# Side-chain changes in a minibinder against a Gemmobacter HPt domain-containing protein

The site on this HPt domain-containing protein from Gemmobacter poses a mixed chemical problem. Its helices present nonpolar side chains among acidic and basic ones, so a binder has to cover a greasy surface while accommodating charges of both signs. All structures and effects on binding described here came from computation, not from experiment.

Target sequence: MFGWFRIEGFLMDLLDTSVIDDVRDALGDDAYLGFVRRMLSEMRGLGPVLTGLQGDPEALAQAAHRAAGSAVSVGASGLHGRLKAIEDSARAGGDCSALVGGLDAEIDATEAAIGALLA

Starting 65-residue minibinder: DNFEKAFRILVRLLRGLKNGEITPEEFVELFKELAKDSGMDKSDLRALLRIFEELYGAIEEERKR

Modelled complex:
């Protein structure tokens, strides 16, 4: 079993490595890690925040939209997709509770995946 | 999507500026074209500028070491 292929498959589920490679090339790995920590820390605890906004669809959509931009910037394609789904559902008047409920776990997994990629 | 495309171009411009491949004046002109061509609204452009500030700050912090 080739560990490289297993790691690459896991990373492709959560991360866009093409984006990550571009940013790493521009910043270097140490600066990239600092940038990632700052951007992901802004999203820490976002699950409860969005849960509290479910009575205000516009505010919910705006918060998800802003967080989706941060996810793009770190190459977190899985997180970006979830946040866009929350935004779209909120604007359609839909129930986002399942998507929001998994959000903090995916943020944690994304941070771990980027850490493993840089290790 | 338009934001991700704009972000990728921004990263390339930043690398060019850092490496001396483009001047600060050329960077500003290319960034204006990016903003114009992106189709992003003002809130997305503001988010992109904030992300640029974080990227540039991260580079400057590392350079000091």
């Amino acid at each position: 079993m080739f560990g490289w292929f297993r790691i690459e498959g896991f990373l492709m589920d959560l991360l866009d490595t093409s984006v990550i490679d571009d940013v790493r090339d521009a910043l270097g790995d140490d600066a990239y890690l600092g940038f990632v920590r700052r951007m992901l820390s802004e999203m820490r605890g976002l699950g409860p925040v969005l849960t509290g906004l479910q009575g205000d669809p516009e505010a919910l959509a705006q918060a998800a939209h802003r967080a989706a931009g941060s996810a793009v910037s770190v190459g977190a394609s899985g997180l970006h997709g979830r946040l866009k789904a929350i935004e779209d559902s909120a604007r359609a008047g839909g129930d986002c509770s399942a998507l929001v409920g998994g959000l903090d776990a995916e943020i944690d997994a994304t941070e771990a995946a980027i850490g493993a990629l840089l290790a | 999507d338009n934001f991700e495309k704009a972000f990728r171009i921004l990263v390339r411009l930043l690398r060019g500026l850092k490496n001396g491949e483009i001047t600060p004046e050329e960077f500003v002109e290319l960034f204006k074209e990016l903003a114009k061509d992106s189709g992003m609204d003002k809130s997305d452009l503001r988010a992109l500028l904030r992300i640029f500030e974080e990227l540039y700050g991260a580079i400057e912090e590392e350079r000091k070491r």

The binder met the target through its first and third helices. Each variant was built on, and compared with, the best design up to that point, called the reference.

## E62A

Predicted affinity rose with E62A, which became the reference. Glu62, in the binder's third helix, had rested on target Ala31 with its carboxylate near target Asp30. Alanine touched both residues without the charge. Relief of repulsion probably explained the gain, which came even though binder Ala58 lost contact with Ala31.

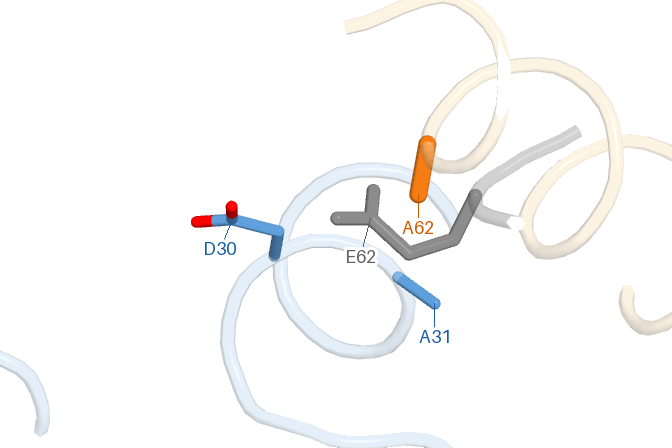
E62A beside target Asp30 and Ala31, with the old side chain gray, the new one orange and target residues blue. Each close-up shows one of several predicted models, with close polar atoms joined by dashes; the text counts only contacts that most of the models share.

## D44Y

The D44Y variant was predicted to bind more weakly and was set aside. Both aspartate and tyrosine at this third-helix position hydrogen-bonded to target His65 and lay against it. Binder Phe7 even gained contact with target Val72, so the contacts did not explain the decline.

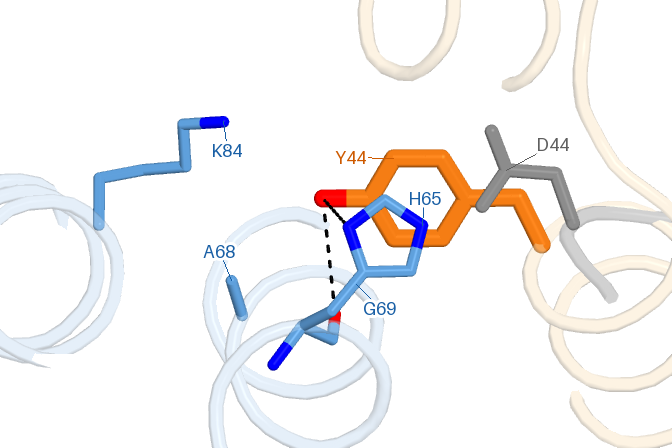
D44Y with target His65, Ala68, Gly69 and Lys84.

## A62G

A62G lowered predicted affinity, and alanine stayed. Without the methyl group, the position no longer made steady contact with target Asp30 or Ala31. Glycine also tends to destabilize helices, which may have added to the loss.

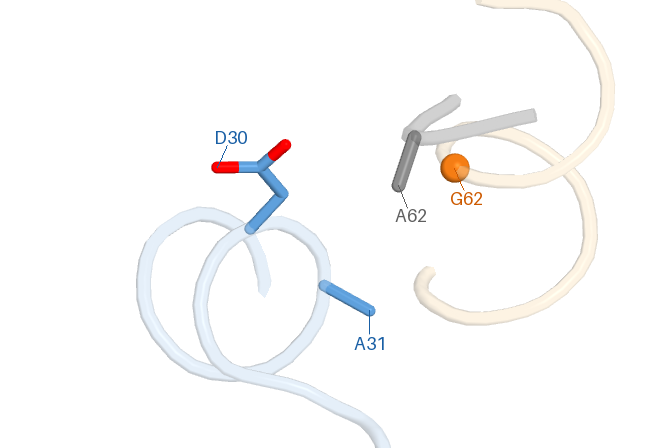
A62G near target Asp30 and Ala31.

## A58T

With A58T, predicted affinity was lower, and the change was dropped. Binder Ala58 had sat against target Phe35, but the variant could not be placed on the target with confidence. Threonine's β-branch may have suited this helical position poorly, although the uncertain structure left that a guess.

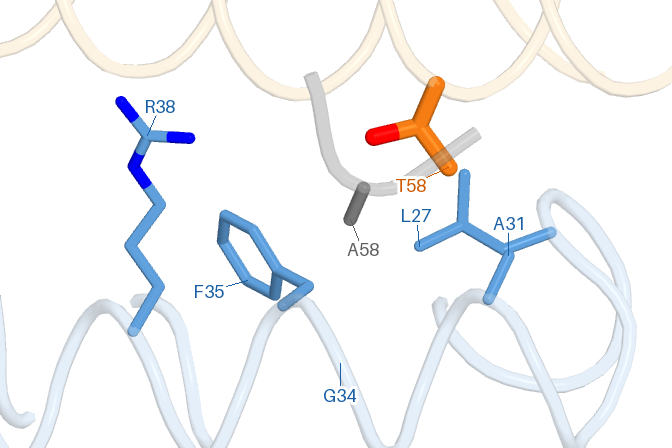
A58T with target Leu27, Ala31, Gly34, Phe35 and Arg38.

## R50H

The R50H variant was predicted to bind more tightly and became the reference. Arg50, in the third helix, had formed a salt bridge with target Glu42 but also lay near target Arg66. Histidine hydrogen-bonded to Glu42 and rested against it, plausibly keeping a polar partnership while easing repulsion. Elsewhere, binder Arg15 gained a salt bridge to target Asp25.

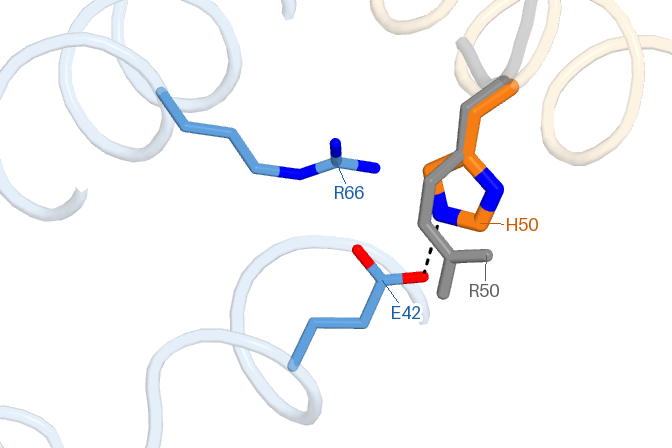
R50H with target Glu42 and Arg66.

## A47I/L55M

Predicted affinity was higher for A47I/L55M, and both third-helix changes were carried forward. Ala47 had made no steady contact, whereas isoleucine reached target Arg66, whose long side chain offers some nonpolar surface. Met55 covered target Leu27 and Phe35 as leucine had, and binder Ala58 regained target Ala31. Fuller packing was a likely cause, but neither change was tested alone.

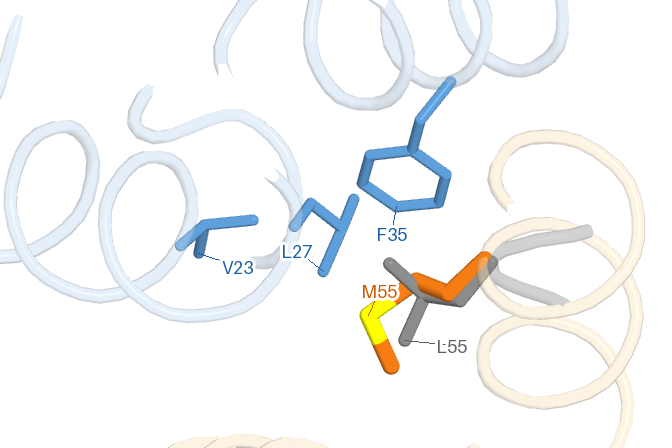
L55M with target Val23, Leu27 and Phe35.

## G57D

G57D left predicted affinity about the same and was not retained. Like glycine, aspartate at this third-helix position only grazed target Arg38, forming no salt bridge. Farther away, binder Arg8 paired with target Asp16, while binder Lys18 lost its hydrogen bond to the backbone of target Ala26.

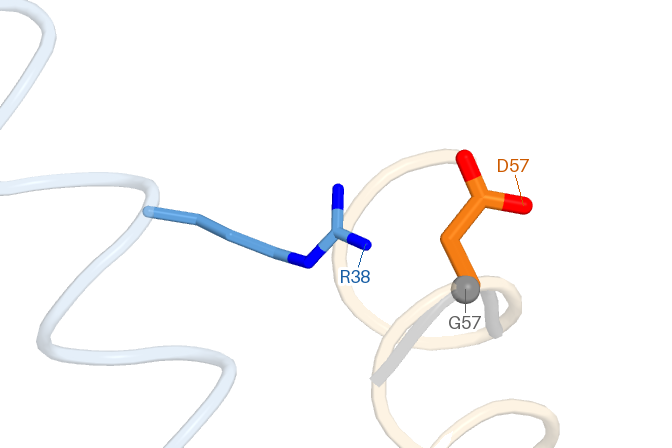
G57D near target Arg38.

## F3W/D44H

For F3W/D44H, predicted affinity fell sharply, and the pair was rejected. Trp3, in the first helix, lay on target Gly69 and Val72 as phenylalanine had. His44 kept the hydrogen bond to target His65 and added packing against it. However, binder Glu4 lost target Val72, and binder Lys18 lost its bond to the target backbone. The bulkier rings may have shifted the binder, but their separate effects were unresolved.

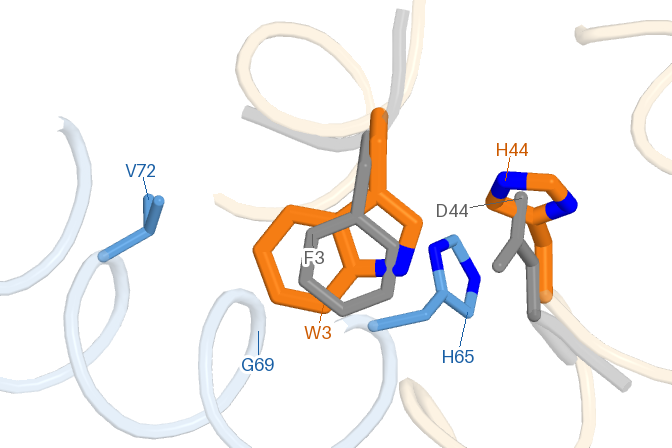
F3W/D44H with target His65, Gly69 and Val72.

## F3E

The F3E variant was predicted to bind more weakly, so phenylalanine remained. Glutamate gave up target Gly69 and Val72 and hydrogen-bonded to target His80 instead. Binder Glu4 and Phe7 picked up contacts with target valines, but these apparently did not replace a ring lying over the flat surface that a glycine leaves on a helix.

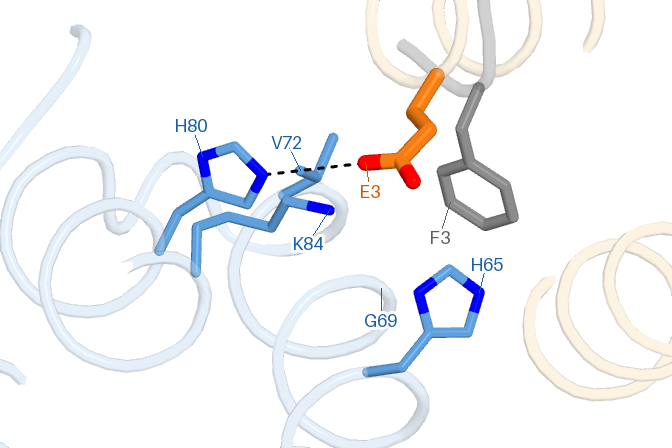
F3E with target His65, Gly69, Val72, His80 and Lys84.

## E4F

E4F made no appreciable difference to predicted affinity and was not adopted. Glu4, in the first helix, had touched target Val72 and approached the similarly charged target Asp16. Phenylalanine removed that charge and contacted both Val19 and Val72 of the target. The contacts did not reveal why this brought no gain.

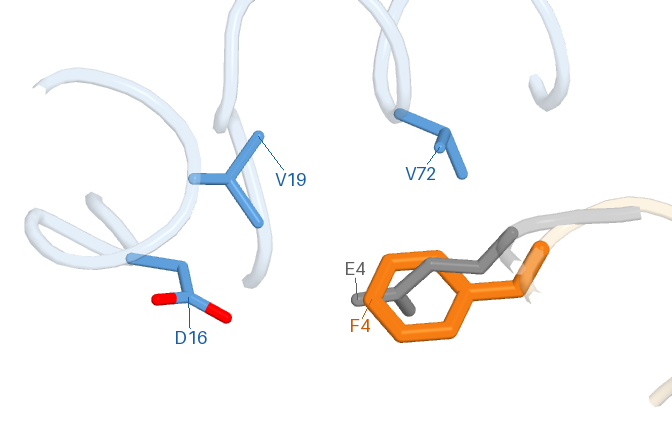
E4F with target Asp16, Val19 and Val72.

## R8L

Predicted affinity held roughly steady with R8L, and the reference kept arginine. Leucine preserved this first-helix position's contact with target Val19 but lost a hydrogen bond to target Ser18 and a salt bridge to target Asp22. Those polar interactions seemed to contribute little on balance, perhaps because water competed for them.

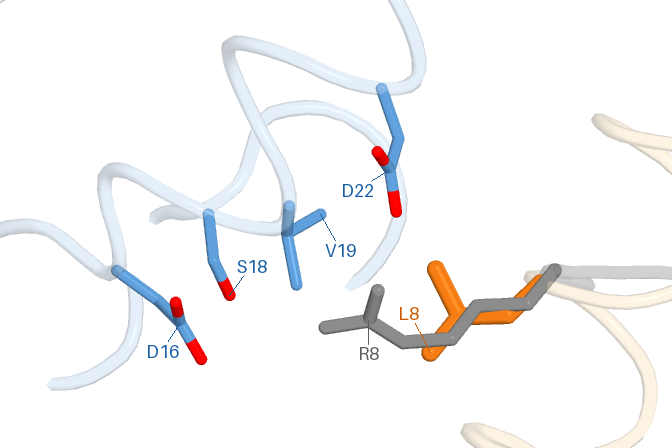
R8L with target Asp16, Ser18, Val19 and Asp22.

## R15K/S43E/E54V

Together, R15K/S43E/E54V raised predicted affinity and gave a new reference. In the first helix, Lys15 kept arginine's contact with target Ala26 and formed a salt bridge to target Asp25. In the third, Glu43 lay against target Arg66 and paired with its charge, where serine had made no steady contact.

Binder Glu54 had touched target Phe35 and Met39 and formed a salt bridge to target Arg38, but it also sat near target Glu42. Valine surrendered the bridge, removed the like charge and packed against Phe35, Arg38 and Met39. Better matching of charge and nonpolar surface probably helped, though no single change could be credited.

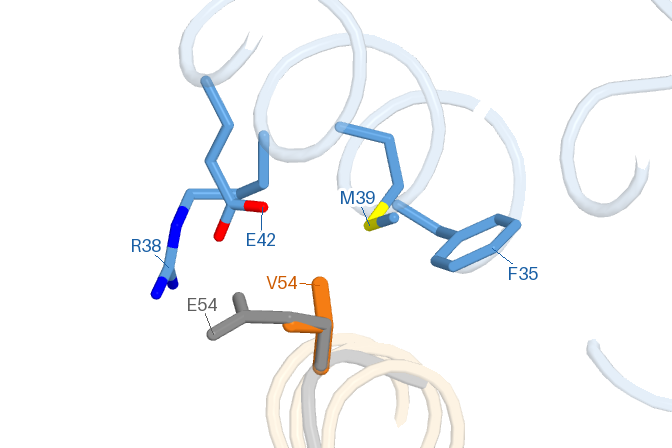
E54V with target Phe35, Arg38, Met39 and Glu42.

## F3Y/V11A

The F3Y/V11A variant was predicted to bind far more weakly and was discarded. Tyr3 remained on target Gly69 but lost Val72. Binder Val11 had rested on target Val23, whereas alanine only brushed target Ala26. Either loss of first-helix packing could have been responsible, and a new hydrogen bond from binder Lys18 to the backbone of target Leu27 evidently did not compensate.

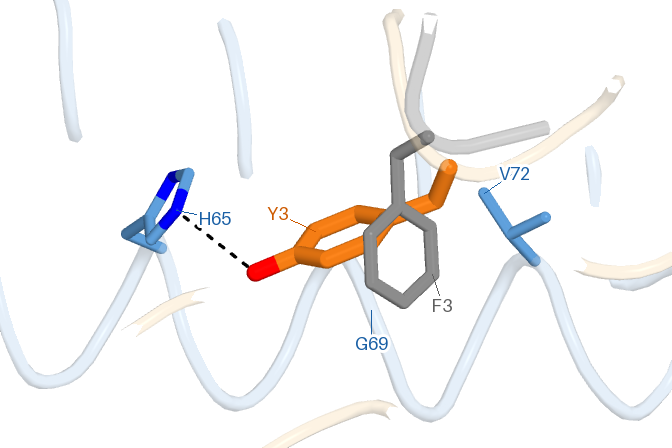
F3Y with target His65, Gly69 and Val72.

## D41T/G57D

Predicted affinity was essentially unchanged by D41T/G57D, and neither change was kept. Neither loop position 41 nor third-helix position 57 of the binder made steady target contact before or after, consistent with the lack of effect.

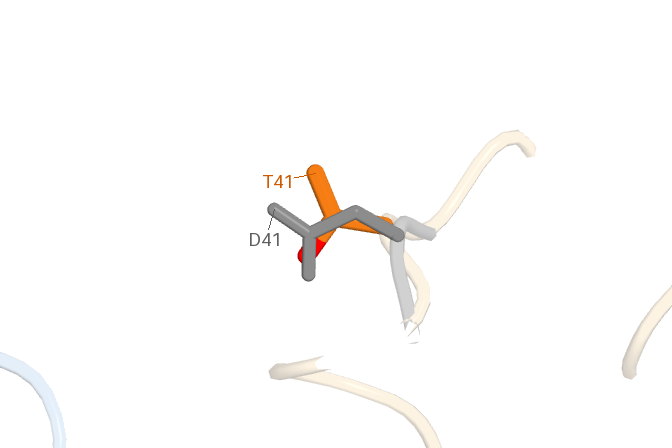
D41T, with no target residue close enough to be drawn.

## L14W/M55A

Predicted affinity fell with L14W/M55A, leaving the reference in place. In the first helix, Leu14 had only skimmed target Leu27, and tryptophan likewise skimmed target Ala26. Ala55 still touched target Leu27 and Phe35, but presumably covered them less fully than methionine. Binder Phe7 and Val11 gained contacts while Arg8 lost target Val19. The decline could not be assigned to one change.

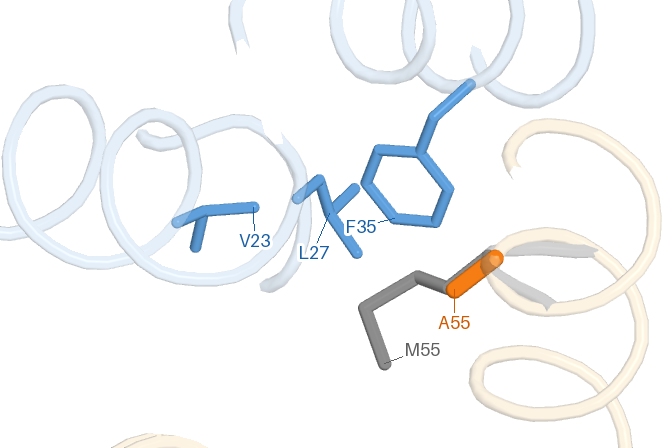
M55A with target Val23, Leu27 and Phe35.

## V28N/L30K/A58E

V28N/L30K/A58E had little effect on predicted affinity and was not carried forward. Binder positions 28 and 30, in the second helix, made no steady target contact in either form. Glu58 kept alanine's contacts with target Ala31 and Phe35, reached Gly34 and formed a salt bridge to Arg38. The position therefore appeared to have room for a longer side chain, although the accompanying changes might have masked a gain or loss.

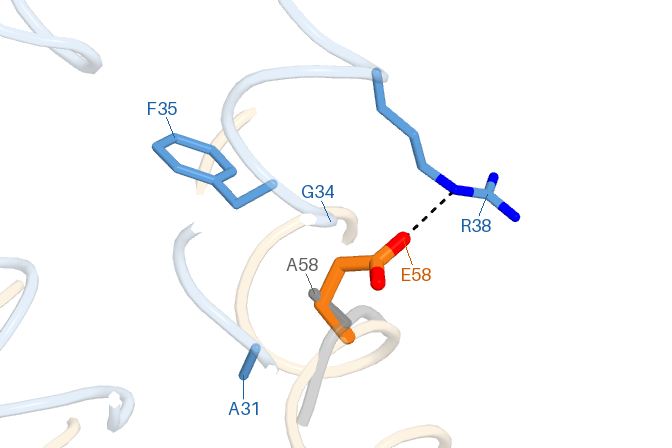
A58E with target Ala31, Gly34, Phe35 and Arg38.

## The final design

The best design was the R15K/S43E/E54V variant, which in full carried R15K/S43E/A47I/R50H/E54V/L55M/E62A. Its predicted affinity was far higher than that of the starting binder, and its interface was modelled with confidence.

Final sequence: DNFEKAFRILVRLLKGLKNGEITPEEFVELFKELAKDSGMDKEDLRILLHIFEVMYGAIEEARKR

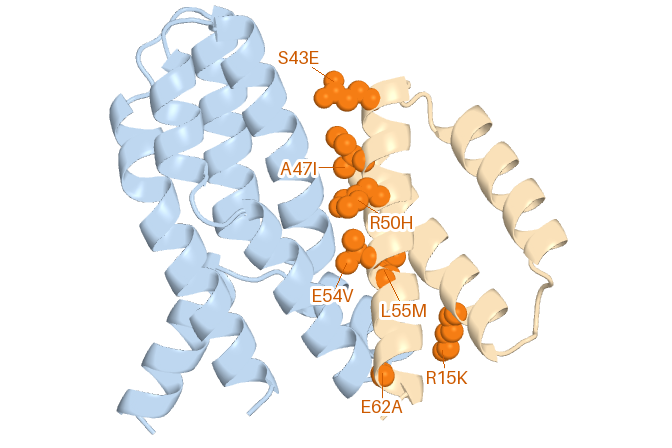
The final complex, with the target pale blue, the binder pale orange and side chains that differ from the start as orange spheres.

## What the predictions favored at this site

The predictions favored nonpolar coverage from both helices. In the first, binder Phe3 lay over target Gly69 and Val72, while Phe7 and Val11 met target Val23. In the third, binder Ile51, Val54, Met55, Ala58 and Ile59 covered the surface around target Leu27 and Phe35. Phe7, Ile51 and Ile59 were never varied, so their importance was inferred from contacts alone.

Around this core, the favored designs placed alanine at binder position 62 near target Asp30, and histidine at 50 beside target Glu42. They also set Glu43 and Ile47 against target Arg66, and Lys15 by target Asp25, although these were supported only in combination. Binder Asp44 stayed paired with target His65.

The changes to avoid, by these predictions, were glutamate or glycine at 62, glutamate at 3, tyrosine at 44 and, less certainly, threonine at 58. Combinations that enlarged the ring at 3, put histidine at 44, or trimmed 11 or 55 to alanine also fared poorly. The changes tried at 4, 8 and 57 made little difference, and an added contact or salt bridge did not by itself ensure higher predicted affinity.